# Mutational analysis of a nanobody against a RelE/StbE family toxin

The site on this target, a type II toxin-antitoxin mRNA interferase toxin of the RelE/StbE family from Bdellovibrionota, poses a mixed chemical problem. Leucine, valine and alanine lie among arginines, glutamates and amides on a mostly helical surface, so a binder must cover nonpolar atoms while leaving polar groups with partners or access to water. All structures and binding outcomes here are computational predictions, and none comes from an assay.

Target sequence: MYAVDLSRVEKQLRKIPNEIVARLQRWARTVEEFGLPEARKVKGYHDEPLHGQRRGQRSIRLGIKWRAIYGESESDELIMVIVEEITPHDYRTK

Starting nanobody (VHH): QVQLVESGGGLVQAGGSLRLSCAASGSISSLNVMGWYRQAPGKQRELVAAIFIDGHAEYADSVKGRFTISRDNAKNTVYLQMNSLKPGDTAVYYCNLDNFSSGRWVYYWGQGTQVTVSS

Structure prediction before any mutation:
Amino acid sequence: MYAVDLSRVEKQLRKIPNEIVARLQRWARTVEEFGLPEARKVKGYHDEPLHGQRRGQRSIRLGIKWRAIYGESESDELIMVIVEEITPHDYRTK
Amino acid sequence: QVQLVESGGGLVQAGGSLRLSCAASGSISSLNVMGWYRQAPGKQRELVAAIFIDGHAEYADSVKGRFTISRDNAKNTVYLQMNSLKPGDTAVYYCNLDNFSSGRWVYYWGQGTQVTVSS
Repeated sequence: MYAVDLSRVEKQLRKIPNEIVARLQRWARTVEEFGLPEARKVKGYHDEPLHGQRRGQRSIRLGIKWRAIYGESESDELIMVIVEEITPHDYRTK
Repeated sequence: QVQLVESGGGLVQAGGSLRLSCAASGSISSLNVMGWYRQAPGKQRELVAAIFIDGHAEYADSVKGRFTISRDNAKNTVYLQMNSLKPGDTAVYYCNLDNFSSGRWVYYWGQGTQVTVSS
């Protein structure tokens, strides 16, 4: 069972374009309803692992310049998908 | 707690129009999305239209140009104006609210209202 925690990015959600918020919402809905493995099959999100200081985290693409960074935390029957940051920066070069 | 009350469905001839309404009550965040889904017999529930608090709207390709979603933020009410209806639009239409609370979007659904389009 999956849950998506957006509490760490709540202030950002009020400041980013509504179309980006909508894409994040749809991704979160897919994760909670179908799980991360199924959400990763959606090609448009380009879900990929991160490296360096963000090792263990992953990114999804929400638009040309927008990404969300997330990690996982598991206990018993629940996998928490924690959205750490929503950023206009490209982490692939780091 | 959030409650959703839909109205406006019914039977209409092809080419006709209907207007659906859905009023939300309870603890509703400003970071919400309201919308409409539909489910025809033997099919999966599909998105019809969604509208954000600022009036930005998204539509399924199958209804673009025929359906218009709107909202009254003071009443927490969402409307779906359905024009040029086709028999393929026959379905139960569900109001949906994605309410943002305590760091999550939480889904609420109406009981559904039947729309039947006869040829």

Residues are numbered sequentially along each chain, not by an antibody scheme. All mutations are in the binder. Each trial modifies the running best, initially the starting nanobody, and is compared with it.

Trial 1. With Phe100Leu+Gly103Asp, the modelled interaction gets much weaker. In the starting CDR3, Phe100 rests against target Leu6, Glu10 and Leu13, while Gly103 forms a backbone-to-backbone hydrogen bond with that same Leu6. The variant cannot be placed reliably. Loss of the ring, loss of glycine's flexibility or a new carboxylate near target Asp5 could each contribute.

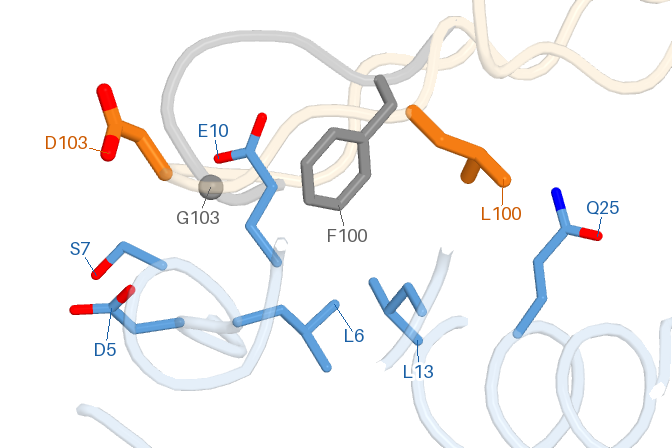
Phe100Leu+Gly103Asp laid onto the earlier pose, with old side chains gray, new ones orange and target residues, including Leu6, Glu10 and Leu13, blue. Throughout, dashed lines are the polar contacts of just the one model drawn; the text goes by what most predictions agree on, which may be fewer bonds.

Trial 2. Val33Phe makes the modelled interaction stronger and is carried forward. The CDR1 valine touches only target Gln25, whereas phenylalanine also reaches target Val21 and Ala22. Covering this nonpolar patch probably outweighs the loss of a hydrogen bond between binder Asn96 and target Arg29.

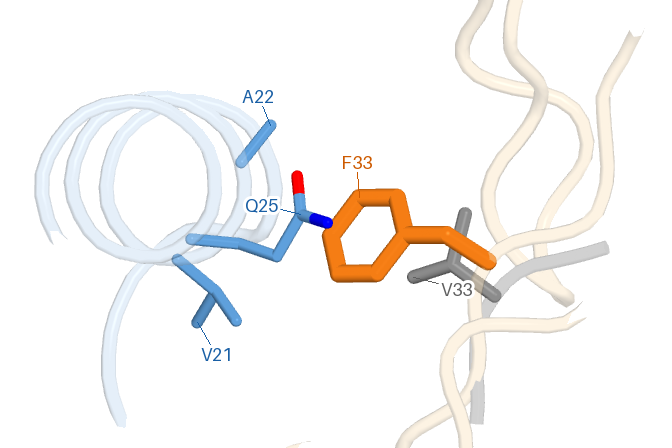
Val33Phe with target Val21, Ala22 and Gln25.

Trial 3. Ser30Trp+Phe52Thr strengthens the modelled interaction, and both mutations enter the running best. In CDR1, Trp30 trades serine's hydrogen bond to target Arg14 for packing against target Leu13 and Arg14. In CDR2, Thr52 touches target Asn18, as phenylalanine does before it. Binder Leu31 moves from target Arg14 to Val21, and binder Tyr37 and Arg104 gain hydrogen bonds to target Arg29 and the Val4 backbone, respectively. The broad indole plausibly helps, but neither mutation is tested alone.

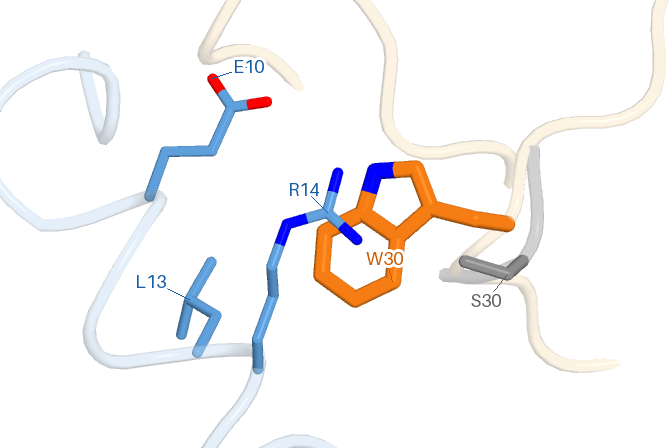
Ser30Trp with target Glu10, Leu13 and Arg14.

Trial 4. Phe33Val+Thr52Asp leaves the modelled interaction much weaker, with no dependable pose. The pair removes the ring covering target Val21, Ala22 and Gln25 and puts a charge where threonine meets target Asn18. Lost packing and the cost of stripping water from a carboxylate may both matter.

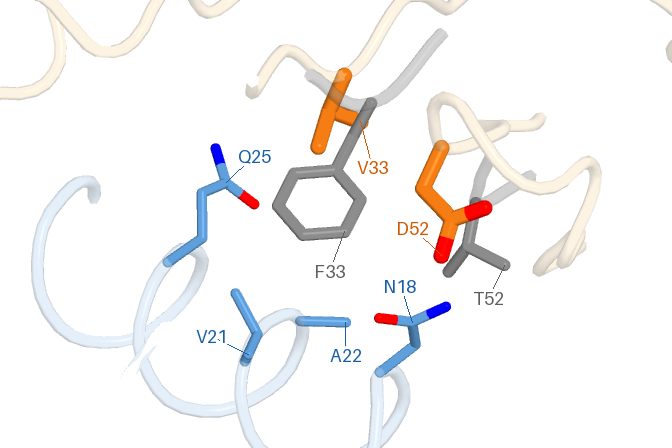
Phe33Val+Thr52Asp with target Asn18, Val21, Ala22 and Gln25.

Trial 5. Thr52Ser+Asn96Tyr weakens the modelled interaction. Serine, lacking threonine's methyl group, loses the contact with target Asn18. Tyr96 only grazes target Arg26, much as asparagine grazes target Arg29. Binder Tyr37 and Trp109 lose contacts with that Arg29, and binder Tyr107 loses its hydrogen bond to target Glu32. A new bond from the binder's Trp105 backbone to target Arg29 apparently fails to compensate.

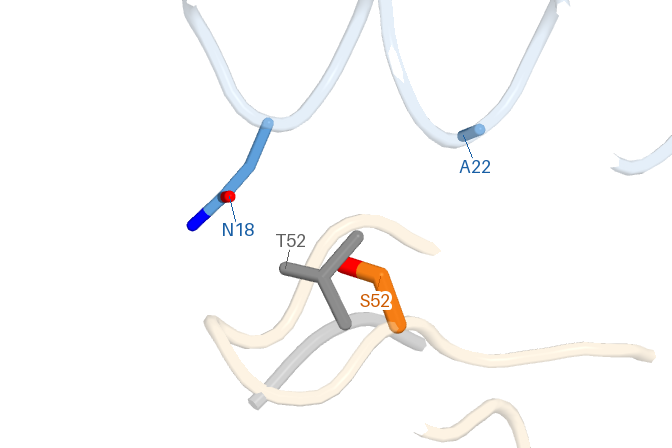
Thr52Ser with target Asn18 and Ala22.

Trial 6. Asp98Thr+Phe100Tyr gives a stronger modelled interaction and is kept. Thr98 still lies against target Gln25, but gives up aspartate's hydrogen bond to it and the salt bridge to target Arg29. Tyr100 preserves the ring contacts and adds a hydrogen bond to target Glu10, while binder Tyr107 switches its hydrogen bond from target Glu32 to Gln25. Either the new bonding or the removal of a charge from the interface could explain the gain.

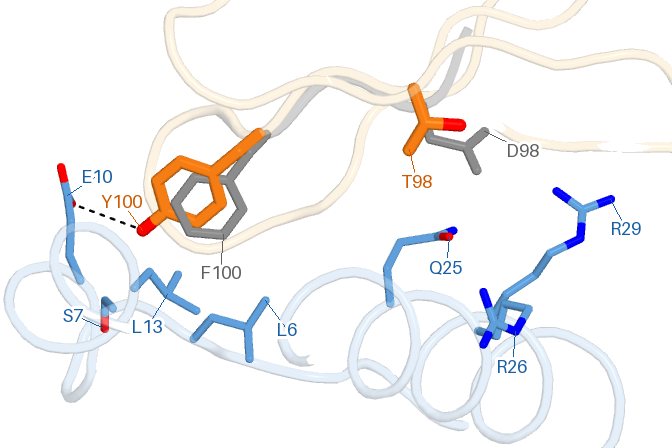
Asp98Thr+Phe100Tyr with target Leu6, Glu10, Leu13, Gln25 and Arg29.

Trial 7. After Glu58Asp+Ser101Arg, the modelled interaction is essentially unchanged, and the running best stands. The shorter acid retains the salt bridge to target Arg26 and also packs against it. Neither serine nor arginine at binder position 101 holds a lasting target contact, so the added charge appears to go unused.

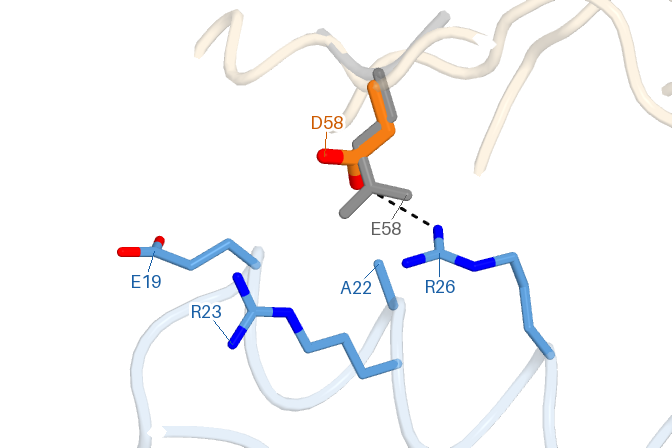
Glu58Asp with target Glu19, Ala22, Arg23 and Arg26.

Trial 8. Tyr100Asn+Tyr107Pro sharply weakens the modelled interaction, and no reliable pose emerges. Two CDR3 rings disappear: one covers target Leu6, Glu10 and Leu13, and the other lies against target Arg29 while bonding to Gln25. Asparagine offers little nonpolar surface, and proline may also distort the loop.

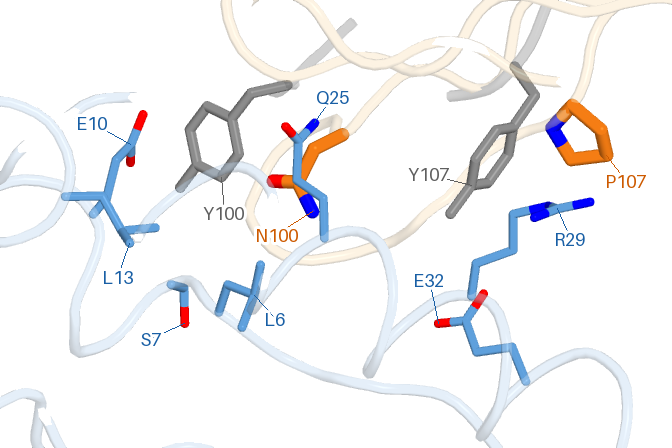
Tyr100Asn+Tyr107Pro with target Leu6, Glu10, Leu13, Gln25 and Arg29.

Trial 9. With Phe33Trp+Thr98Val, the modelled interaction becomes much weaker and the binder shifts. Trp33 lies against target Gln25, Arg29 and Glu32, leaving Val21 and Ala22, and Val98 has no stable contact. New contacts form elsewhere, but binder Thr52 and Asp54 lose theirs with target Asn18. The indole may be too large for phenylalanine's place, although loss of threonine's hydroxyl could also contribute.

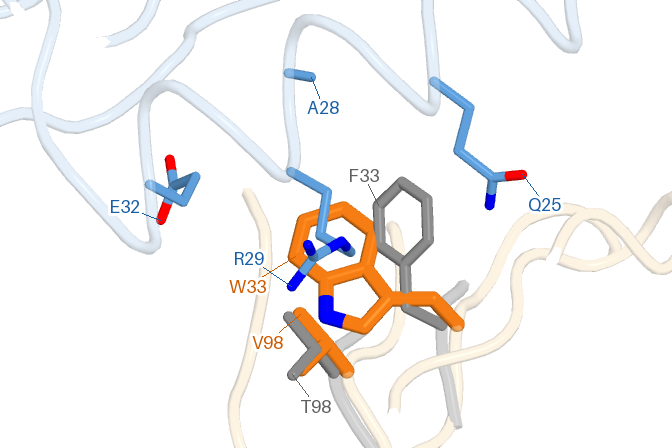
Phe33Trp+Thr98Val, the old binder laid onto the new pose, with target Gln25, Ala28, Arg29 and Glu32.

Trial 10. The reversion Tyr100Phe leaves the modelled interaction about the same, so tyrosine stays. Phenylalanine covers the same target Leu6, Glu10 and Leu13, losing only the hydrogen bond to Glu10. The ring therefore seems to matter more than the hydroxyl, which points to Asp98Thr as the likelier source of the gain in trial 6.

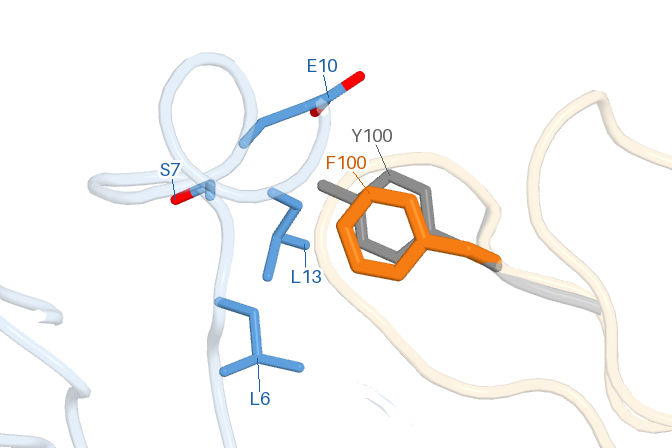
Tyr100Phe with target Leu6, Ser7, Glu10 and Leu13.

Trial 11. Phe33Met+Glu58Tyr makes no clear difference to the modelled interaction and is not adopted. Methionine keeps contact with target Ala22 and Gln25, though not Val21, and Tyr58 replaces the salt bridge to target Arg26 with packing. Both positions seem to accept alternatives, unless opposing effects cancel.

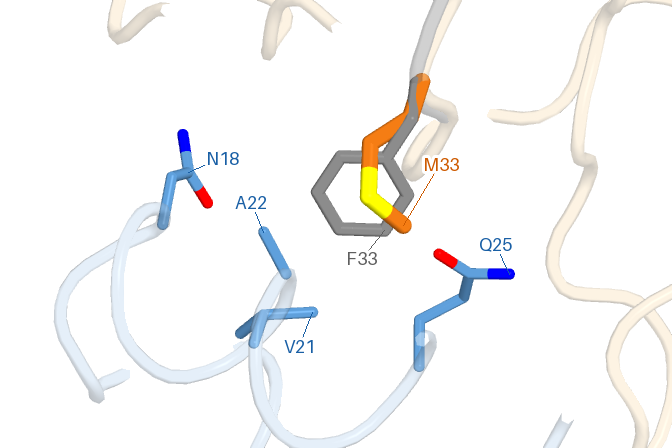
Phe33Met with target Asn18, Val21, Ala22 and Gln25.

Trial 12. Tyr100Ser+Tyr107Leu yields a much weaker modelled interaction, and the binder's placement becomes uncertain. As in trial 8, the rings facing target Leu6, Leu13 and Arg29 are removed. That this happens without proline suggests that lost aromatic packing is explanation enough.

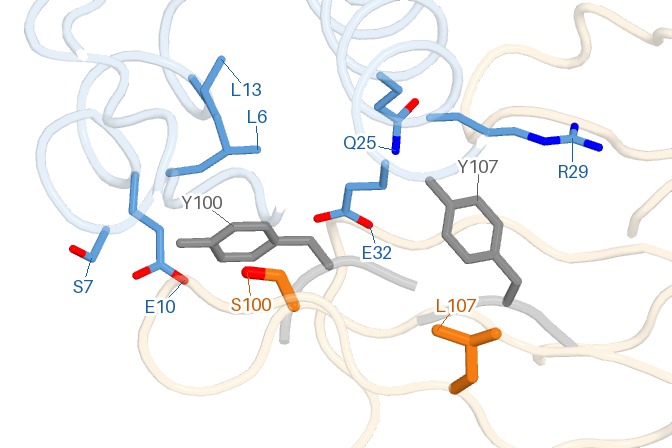
Tyr100Ser+Tyr107Leu with target Leu6, Glu10, Leu13, Gln25 and Arg29.

Trial 13. Under Phe33Val+Ser102Gly, the modelled interaction gets weaker. Valine no longer reaches target Val21 or Ala22 and only brushes Gln25, which also loses its hydrogen bond from binder Tyr107. Binder Glu58 gains a salt bridge to target Arg23. Binder position 102 makes no persistent contact in either form, so the smaller residue at 33 is the likelier cause, in agreement with trial 2.

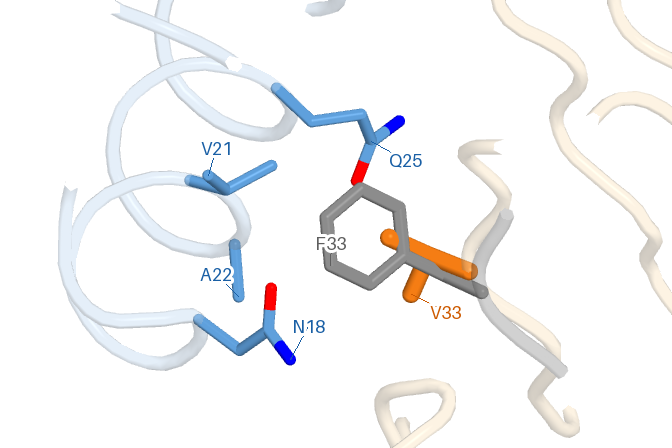
Phe33Val with target Asn18, Val21, Ala22 and Gln25.

Trial 14. Asp54Thr+Gly103Tyr greatly weakens the modelled interaction. Thr54 touches target Asn18 without aspartate's hydrogen bond. Tyr103 rests on target Ser7 and Glu10, but the backbone bond to target Leu6 is gone, as are the hydrogen bonds from binder Tyr100 and Tyr107. A bulky residue may unseat CDR3, though the two mutations are not separated.

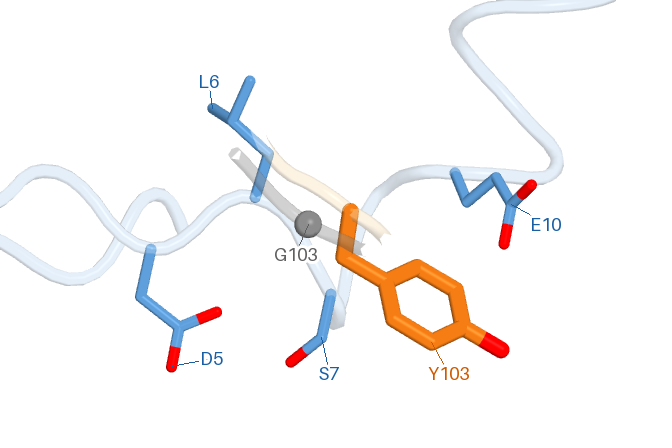
Gly103Tyr with target Asp5, Leu6, Ser7 and Glu10.

Trial 15. Leu31Gly+Tyr107Ala produces a weaker modelled interaction. Glycine gives up leucine's packing against target Leu13 and Val21, and alanine keeps neither of tyrosine's contacts with target Gln25 and Arg29. Binder Trp105 picks up target Leu13, Leu24 and Ala28, apparently too little to replace two side chains.

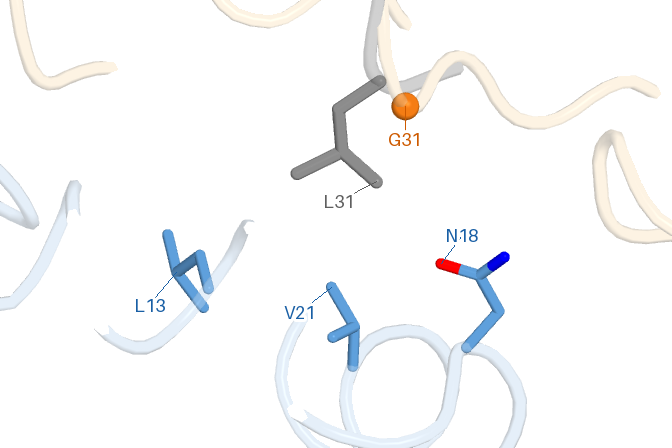
Leu31Gly with target Leu13, Asn18 and Val21.

Trial 16. With Leu31Gly+Tyr107Phe, the modelled interaction is again weaker. Phe107 packs against target Gln25 and Arg29 without a hydrogen bond, Gly31 has no lasting contact, and binder Tyr100 loses target Leu13. Binder Glu58, Thr98 and Trp105 gain contacts. Because the deficit persists with a ring at 107, the missing leucine is the likely common cause, although both variants also lack the Tyr107 hydroxyl.

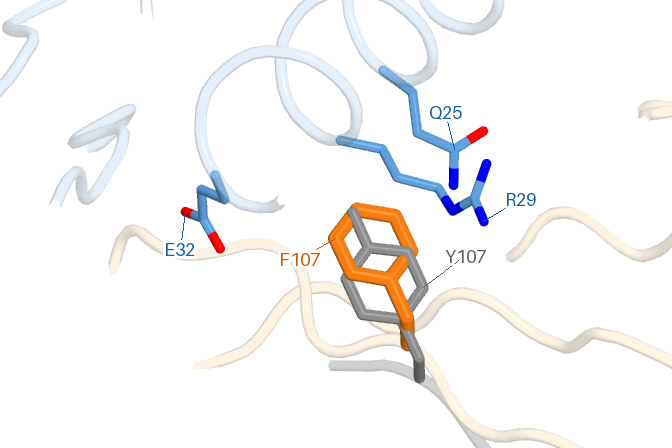
Tyr107Phe with target Gln25, Arg29 and Glu32.

Trial 17. Thr52Glu+Tyr107Arg makes the modelled interaction far weaker, leaving no trustworthy pose. Judging from the running best, glutamate would sit by target Asn18 and near Glu19, while arginine would replace the ring against target Arg29. Repulsion between like charges is plausible at either position.

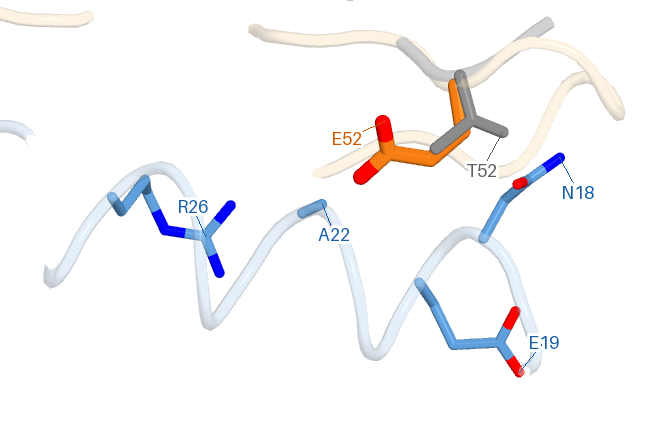
Thr52Glu laid onto the earlier pose, with target Asn18, Glu19, Ala22 and Arg26.

Trial 18. Glu58Asp+Tyr100Ser results in a much weaker modelled interaction. Asp58 keeps the salt bridge to target Arg26, but Ser100 loses tyrosine's hold on target Leu6, Glu10 and Leu13. Binder Trp105 adds contacts with target Leu24 and Ala28. Since Glu58Asp is tolerated in trial 7, removal of the ring probably accounts for the decline.

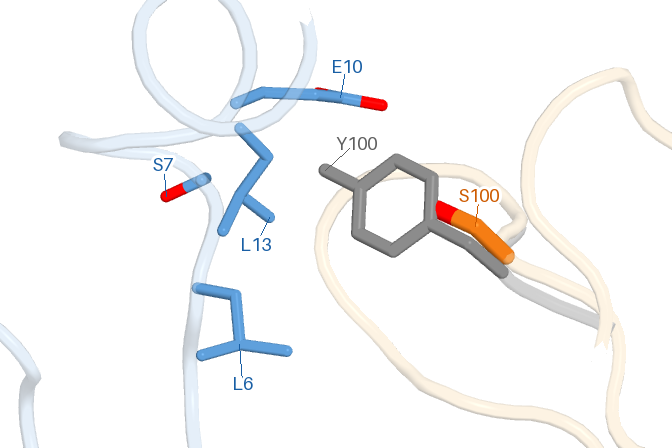
Tyr100Ser with target Leu6, Ser7, Glu10 and Leu13.

Trial 19. With Gly103Lys, the modelled interaction gets much weaker. Lysine keeps the backbone bond to target Leu6 and adds a salt bridge to target Asp5 and packing against Ser7. Only the hydrogen bond from binder Tyr107 to target Gln25 is lost, so the contacts do not explain so large a drop. The loop may need a backbone shape that glycine adopts most easily.

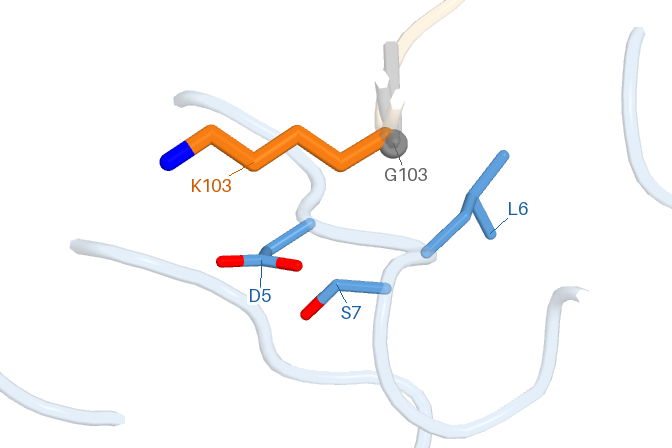
Gly103Lys with target Asp5, Leu6 and Ser7.

The best design overall comes from trial 6 and carries Ser30Trp+Val33Phe+Phe52Thr+Asp98Thr+Phe100Tyr. Its modelled interaction is much stronger than that of the starting nanobody, and its interface is predicted with confidence.

Final sequence: QVQLVESGGGLVQAGGSLRLSCAASGSISWLNFMGWYRQAPGKQRELVAAITIDGHAEYADSVKGRFTISRDNAKNTVYLQMNSLKPGDTAVYYCNLTNYSSGRWVYYWGQGTQVTVSS

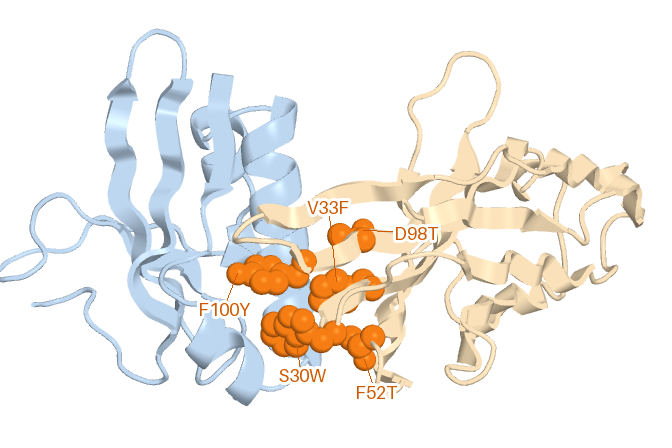
The final complex, with the target pale blue, the binder pale orange and side chains that differ from the start as orange spheres.

For this target, the predictions favor broad nonpolar coverage by CDR1 and CDR3. Binder position 100 needs an aromatic ring, phenylalanine or tyrosine, over target Leu6 and Leu13. Position 33 suits phenylalanine against target Val21, Ala22 and Gln25, with methionine a possible substitute. Binder Leu31, Trp105 and probably Trp30 extend this surface, and binder Tyr107 lies against target Arg29.

Around that core, the predictions favor glycine at binder position 103 for backbone pairing with target Leu6, and neutral threonines at 52 and 98. Binder Asp54 and Arg104 supply polar contacts to target Asn18 and Glu32, while binder position 58 appears permissive. The changes to avoid, several seen only in pairs, are small residues at 31, 33 or 100, tryptophan at 33, acids at 52, nonaromatic residues at 107 and replacement of Gly103. An extra salt bridge or hydrogen bond does not by itself ensure stronger predicted binding.